The binder covers a surface of deoxyuridine 5'-triphosphate nucleotidohydrolase from Leptospira borgpetersenii serovar Hardjo-bovis that is built from strands, loops and a short helical stretch, with nonpolar side chains lying among polar and charged ones.

Target sequence: MKIPIKKLRSNAELPVLQTKHAAGYDVHACLDSNLILEPNKVTLVPTGLSFEIPQEYHFEIRPRSGFSTKNQILIPNSPGTIDSDYRGELMIPLFNLGNIPFVIEHGMRIAQLLIRETHYTNWELVSEFTDTTERGTGGFGSTGH

The starting design is a helical minibinder of 86 residues: STKAEDEEMDVYVKTGYQAYDLAEQFLGVLQHNIKEGNVEGAEIFIRAYRSLKKRIESNPRWLTPDMRRLLAEVDSVADRFLKAVQ

Predicted starting complex, target first:
């Protein structure tokens, strides 16, 4: 699968896999100068990227766990869903939970991007189910006997 | 957390799914800072978490069984930490 990607500014960096088996791509800050994350504030960090996502997919934006936990930075709207019709710049909201300003430099890997399949349904409204299970209330017979 | 901090987060947390994920992020950050001995960091997280918890509890539709278990886990970790640093 190929997903069209556009650099909105020449210094934008393409998303990269952390490892061969990673579920998500690292996304980078795209900045002309350092950006200060003030304590207890949400700051939108630009990536300089836009995407033409195929209709059957969407993106999820999630924290990079090491970056977030070590630097006390949260993504308050995680998982941030990027719908397939969005053509704007990908912006990452970062919340500085720490007590000192944190500096974002150009090219820092500030979040991960996951590509998800989007499944649609026609809802069938029912008053009763015909295929019941005990999965949510008693397990599948492993302990009920 | 202050009123201004609560209003800042309100812009971004609109659904129970987002509230749940944010609470998981708080747990991870709190556990990491406890593990690394960062007492000041952990205390900041506990205050911000308590603000988020109040918001979650004021929205009963977000209080799923999974959310209740998560909040109980964060509370337990926070309480043990606070007792240890007294």
């Amino acid at each position: 699968m190929k997903i069209p990607i556009k650099k909105l500014r020449s210094n934008a960096e393409l998303p990269v896999l952390q490892t061969k088996h990673a579920a998500g791509y690292d996304v980078h800050a795209c900045l002309d100068s350092n950006l200060i994350l003030e304590p207890n504030k949400v700051t939108l960090v630009p990536t300089g990227l836009s995407f033409e996502i195929p209709q059957e997919y969407h993106f999820e934006i999630r924290p990079r766990s090491g970056f977030s936990t070590k630097n006390q930075i949260l993504i308050p709207n995680s998982p941030g869903t990027i719908d397939s019709d969005y053509r704007g710049e990908l912006m990452i909201p970062l919340f500085n939970l720490g007590n000192i300003p944190f500096v974002i430099e150009h090219g820092m890997r500030i979040a991960q991007l996951l590509i998800r399949e989007t499944h649609y349904t026609n809802w069938e409204l029912v008053s009763e189910f015909t295929d019941t299970t005990e999965r949510g209330t008693g397990g599948f017979g492993s302990t009920g006997h | 957390s202050t009123k201004a901090e609560d209003e800042e987060m309100d812009v971004y947390v609109k659904t129970g799914y987002q509230a749940y994920d944010l609470a998981e992020q708080f747990l991870g950050v709190l556990q990491h800072n406890i593990k690394e001995g960062n007492v000041e960091g952990a205390e900041i997280f506990i205050r911000a978490y308590r603000s988020l918890k109040k918001r979650i509890e004021s929205n009963p539709r977000w209080l799923t069984p999974d959310m209740r278990r998560l909040l109980a886990e964060v509370d337990s970790v926070a309480d043990r930490f606070l007792k240890a640093v007294q």

Binder helix 1 lies against target Val42, Pro76 and Phe95. Helix 2 runs from target Pro79 and Arg62 across Leu74 to Thr69 and Gln72, and helix 3 reaches target Leu97 and Asn99. All structures and binding outcomes here are computational estimates, and none has been measured. Each mutant is made from the current lead, the best design so far, and compared with it.

With p.Glu8Arg, the binder is predicted to bind far more weakly. In helix 1, Glu8 rests against target Lys41 and Val42 and hydrogen-bonds to the Val42 backbone. The mutant cannot be placed reliably, so its contacts are unknown, but arginine may forfeit that bond while bringing a positive charge near the lysine.

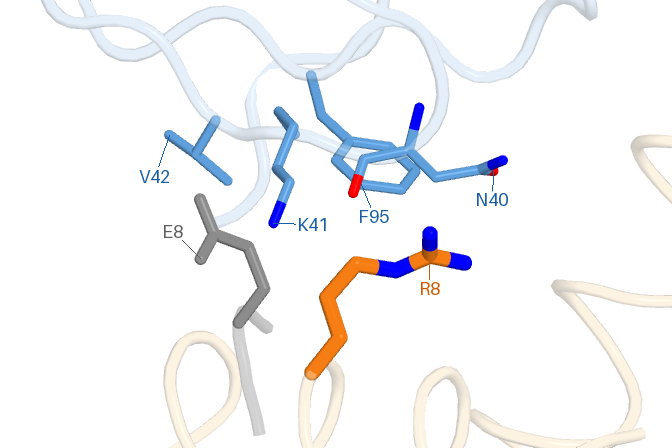
The p.Glu8Arg mutant is laid onto the earlier design's pose, with the old side chain gray, the new one orange, and target Lys41, Val42 and Phe95 blue. In every panel, a dashed line is a polar contact in that particular model; the description keeps to bonds found in a majority of the models.

The change p.Met9Ile leaves predicted binding about the same. Both side chains reach from helix 1 to target Phe95, suggesting that either nonpolar shape serves. Met9 stays.

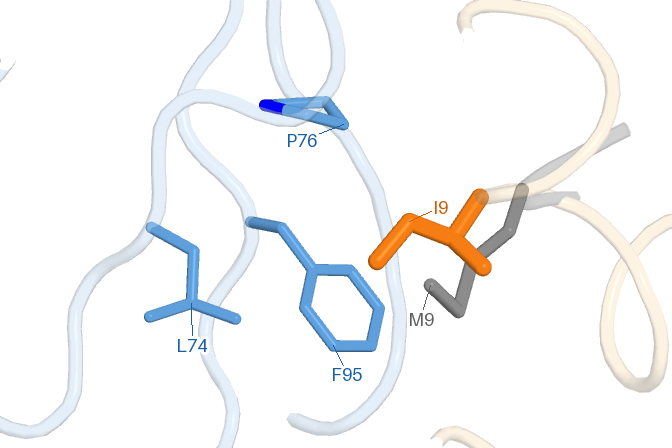
The change p.Met9Ile is shown with target Leu74, Pro76 and Phe95.

The p.Asn33Ser mutant is predicted to bind more weakly. Asn33, in helix 2, hydrogen-bonds to target Gln72. Serine may be too short to reach this partner, although there is no dependable model of the mutant complex to confirm it.

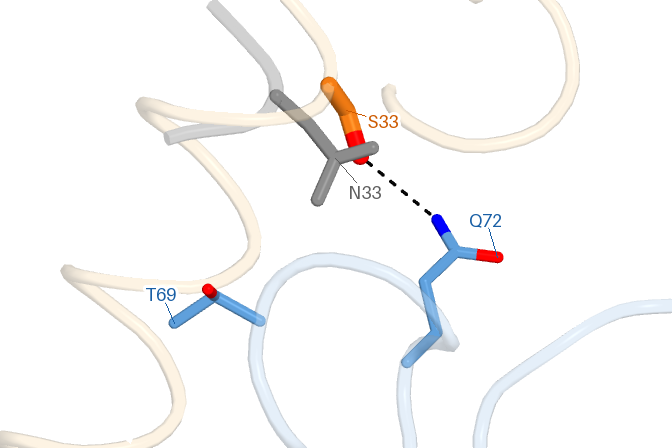
Target Thr69 and Gln72 appear beside p.Asn33Ser.

For p.Phe26Tyr, predicted binding is far weaker. Phe26 of helix 2 sits against target Leu74 and Leu97. The mutant's placement is uncertain, but its added hydroxyl plausibly finds neither room nor a hydrogen-bonding partner beside these leucines.

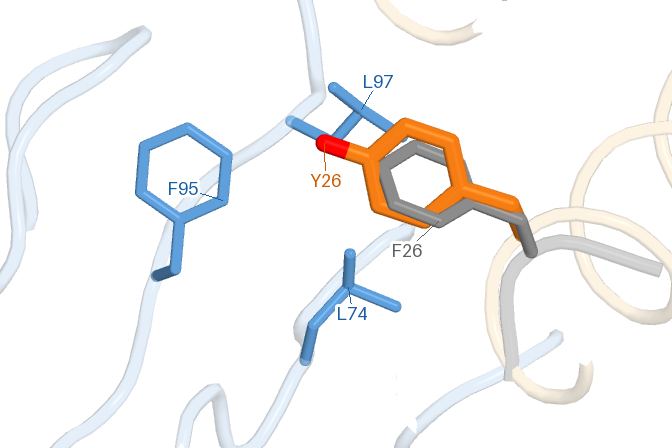
The change p.Phe26Tyr is drawn with target Leu74, Phe95 and Leu97.

The p.Phe45Thr mutant is predicted to bind far more tightly and becomes the current lead. In helix 3, Phe45 touches target Gln72 and Leu97, whereas threonine touches only Leu97. Elsewhere, binder Met9 gains contact with target Pro76. The bulky ring may crowd the polar glutamine, so that a smaller residue lets the binder settle better. A contact is not necessarily a favorable one.

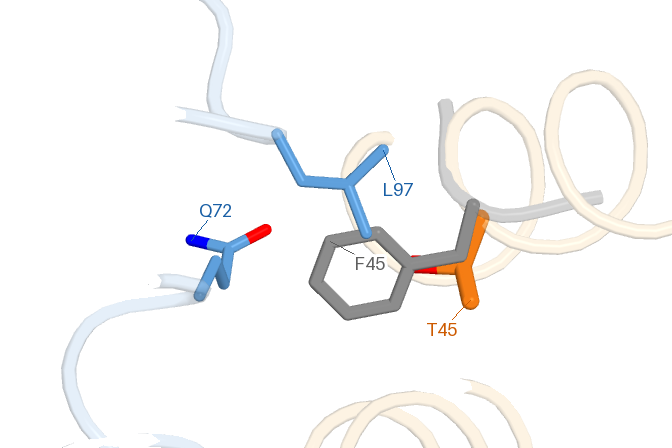
Target Gln72 and Leu97 are shown with p.Phe45Thr.

With p.Glu5Phe, the design is predicted to bind more tightly, and the change is carried forward. Glu5 in helix 1 touches target Asn40, while phenylalanine meets target Phe95, which binder Glu8 now also touches. Bringing two aromatic rings together probably shields more nonpolar surface from water.

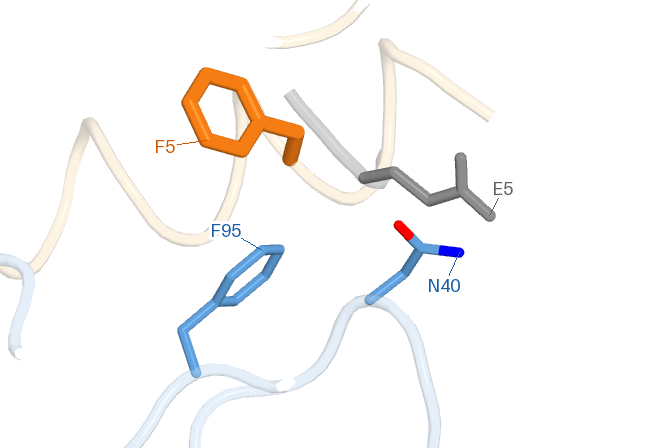
The change p.Glu5Phe appears with target Asn40 and Phe95.

Predicted binding is essentially unchanged by p.Glu8Met, so Glu8 remains. Methionine keeps the contacts with target Val42 and Phe95 and adds Pro76, but gives up Lys41 and the backbone hydrogen bond. Binder Met9 and Leu22 also lose touch with target Pro76. The gains and losses may cancel, and the position evidently does not require a negative charge.

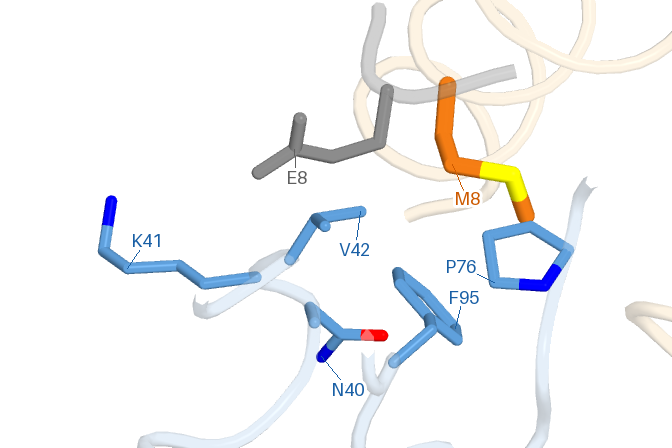
Target Lys41, Val42, Pro76 and Phe95 are drawn around p.Glu8Met.

The p.Val29Glu mutant is predicted to bind far more weakly. Val29 in helix 2 lies against target Gln72, and glutamate touches both Gln72 and Thr69. Binder Phe5 gains target Leu97, but several links disappear: binder Met9 to target Pro76, binder Pro65 to target Phe140, and the hydrogen bond from binder Gln18 to the target Asn77 backbone. A longer side chain with a partly buried, unpaired charge may disturb the seating of the whole binder.

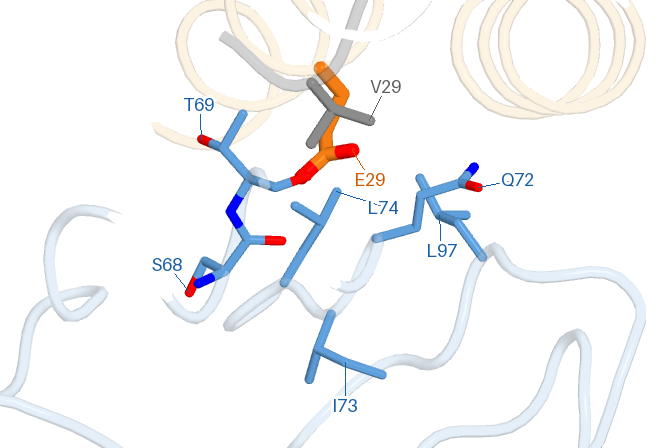
The change p.Val29Glu is shown with target Thr69, Gln72, Leu74 and Leu97.

The double mutant p.Tyr17Glu + p.Phe26Leu is predicted to bind more tightly and takes over as the current lead. Both sites are in helix 2. Tyr17 only grazes target Ser78 and Pro79, while glutamate rests on Pro79, though close to the like charge of target Glu60. Leu26 keeps target Leu74 but releases Leu97, which binder Ile44 picks up. Binder Ala4 gains target Asn40, while binder Glu8 and Leu22 lose target Lys41 and Pro76, respectively. Repacking around the target leucines could help, but neither change can be credited alone.

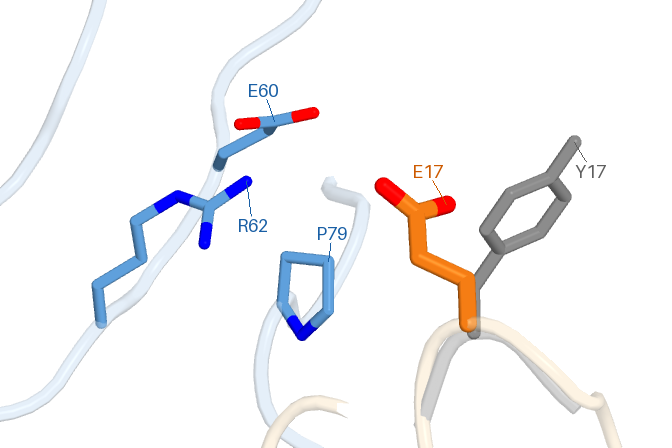
Target Glu60, Arg62 and Pro79 appear with p.Tyr17Glu.

With p.Asp21Ser, predicted binding holds about level, and the current lead stands. Asp21 in helix 2 forms a salt bridge with target Arg62, hydrogen-bonds to Ser78 and touches Pro79. Serine loses the bridge and the proline contact but bonds to both the side chain and backbone of target Ser78, which may compensate.

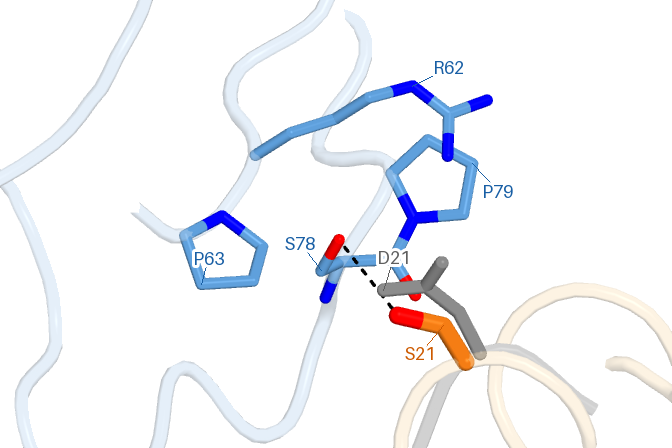
The change p.Asp21Ser is drawn with target Arg62, Ser78 and Pro79.

The p.Glu40Asn mutant is predicted to bind about as tightly as the current lead and is not kept. Glu40 in binder helix 3 hydrogen-bonds to target Asn99, whereas its replacement makes no lasting contact. That bond appears to add little, perhaps because water serves both partners equally well.

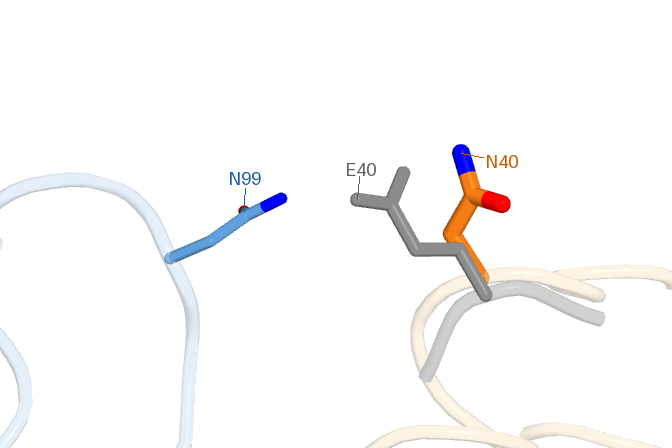
Target Asn99 is shown with binder change p.Glu40Asn.

The change p.Asp21His makes no appreciable difference to predicted binding, and Asp21 stays. Histidine still lies against target Ser78 and Pro79, but without the salt bridge or the hydrogen bond. Those polar links therefore seem dispensable, and serine at this site may have had little to compensate for.

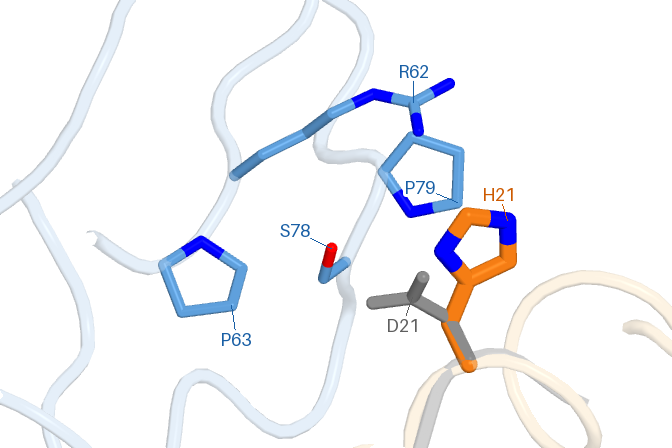
The change p.Asp21His appears beside target Arg62, Ser78 and Pro79.

Together, p.Asp21Pro + p.Glu40Tyr give a mutant predicted to bind far more weakly. The original residues engage target Arg62, Ser78, Pro79 and Asn99, and no trustworthy arrangement emerges for their replacements. Proline lacks a backbone amide hydrogen and could distort helix 2, which would fit the tolerance of serine and histidine there. A penalty from the bulky tyrosine cannot be excluded.

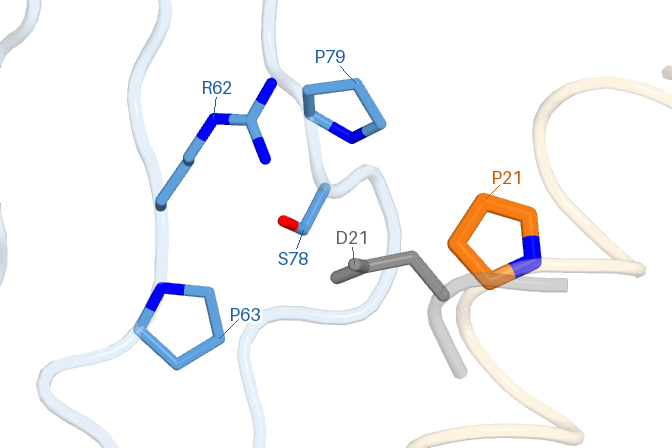
Target Arg62, Ser78 and Pro79 are drawn with p.Asp21Pro.

For p.Phe5Trp + p.Glu17Leu, predicted binding is much the same, and neither change is retained. Tryptophan keeps target Phe95 and adds Leu74, while leucine keeps target Pro79 and removes the like-charge pairing with Glu60. Binder Leu22 regains target Pro76, but binder Leu26 loses target Leu74. The two changes may each be neutral or may offset one another.

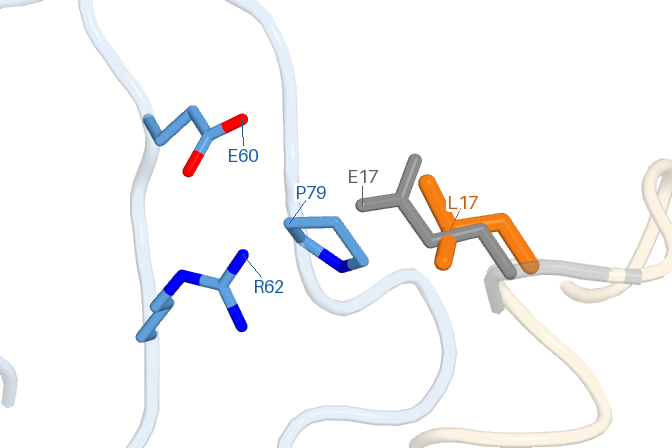
The change p.Glu17Leu is shown with target Glu60, Arg62 and Pro79.

The p.Gly28Asn mutant is predicted to bind about as well as the current lead, which stays in place. Glycine and asparagine alike only brush target Thr69 from helix 2, so the added side chain seems to find no useful partner.

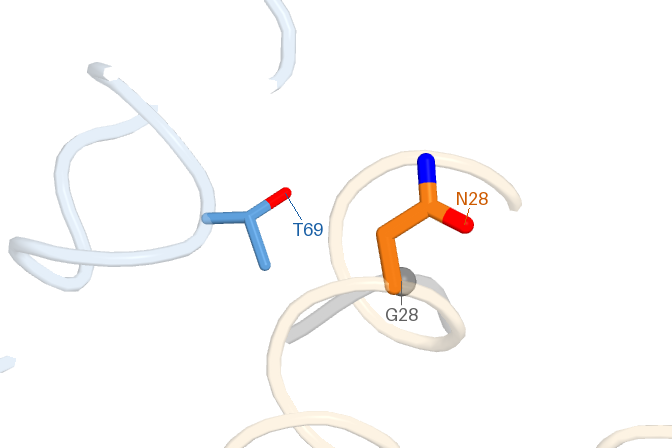
Target Thr69 appears with p.Gly28Asn.

With p.Asn38Ser, predicted binding scarcely moves, and Asn38 is retained. This binder loop residue makes only glancing contact with target Gln72, and serine makes no consistent contact, so there is probably little to lose.

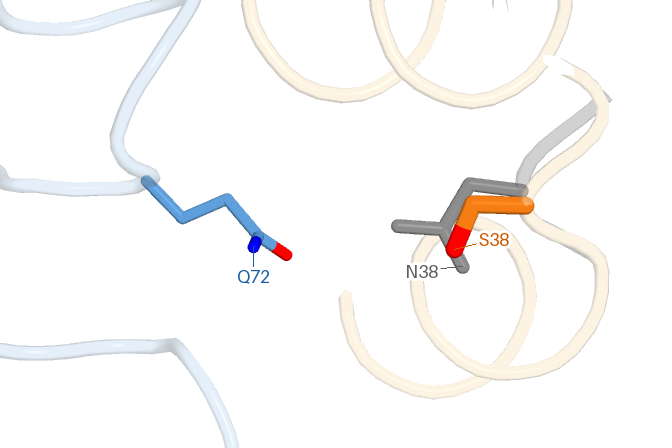
The change p.Asn38Ser is drawn with target Gln72.

The best design overall carries p.Glu5Phe + p.Tyr17Glu + p.Phe26Leu + p.Phe45Thr and is predicted to bind far more tightly than the start, with a confidently modelled interface.

Final sequence: STKAFDEEMDVYVKTGEQAYDLAEQLLGVLQHNIKEGNVEGAEITIRAYRSLKKRIESNPRWLTPDMRRLLAEVDSVADRFLKAVQ

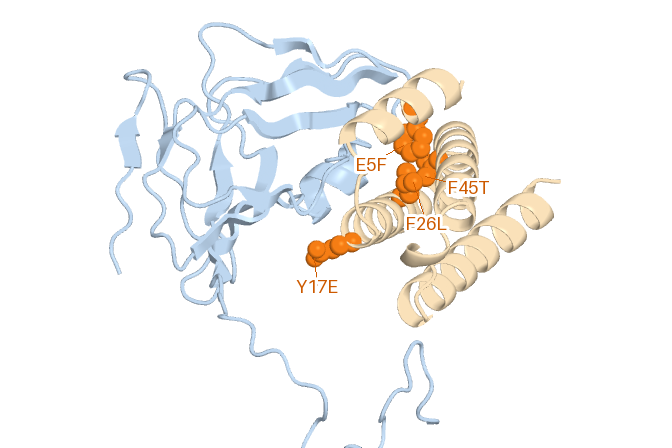
The whole final complex shows the target in pale blue and the binder in pale orange, with side chains that differ from the start as orange spheres.

The predictions favor a binder that covers the target's nonpolar side chains without crowding their polar neighbors. On the binder, this means an aromatic residue at position 5 against target Phe95, a nonpolar one such as leucine at 26 against target Leu74, compact valine at 29 beside target Gln72, and small threonine at 45 against target Leu97. Asparagine is preferred to serine at 33, probably for its hydrogen bond to target Gln72. Binder Tyr12, Gln18, Leu22, Gln25, His32 and Ile44 also line the modelled interface, though no mutant tests them.

There is more latitude at binder position 8, which accepts glutamate or methionine, and at 21, which accepts aspartate, serine or histidine. The single changes at 9, 28, 38 and 40 matter little. The predictions argue against arginine at 8, tyrosine at 26, glutamate at 29 and phenylalanine at 45 and, less certainly because it is tested only alongside tyrosine at 40, against proline at 21.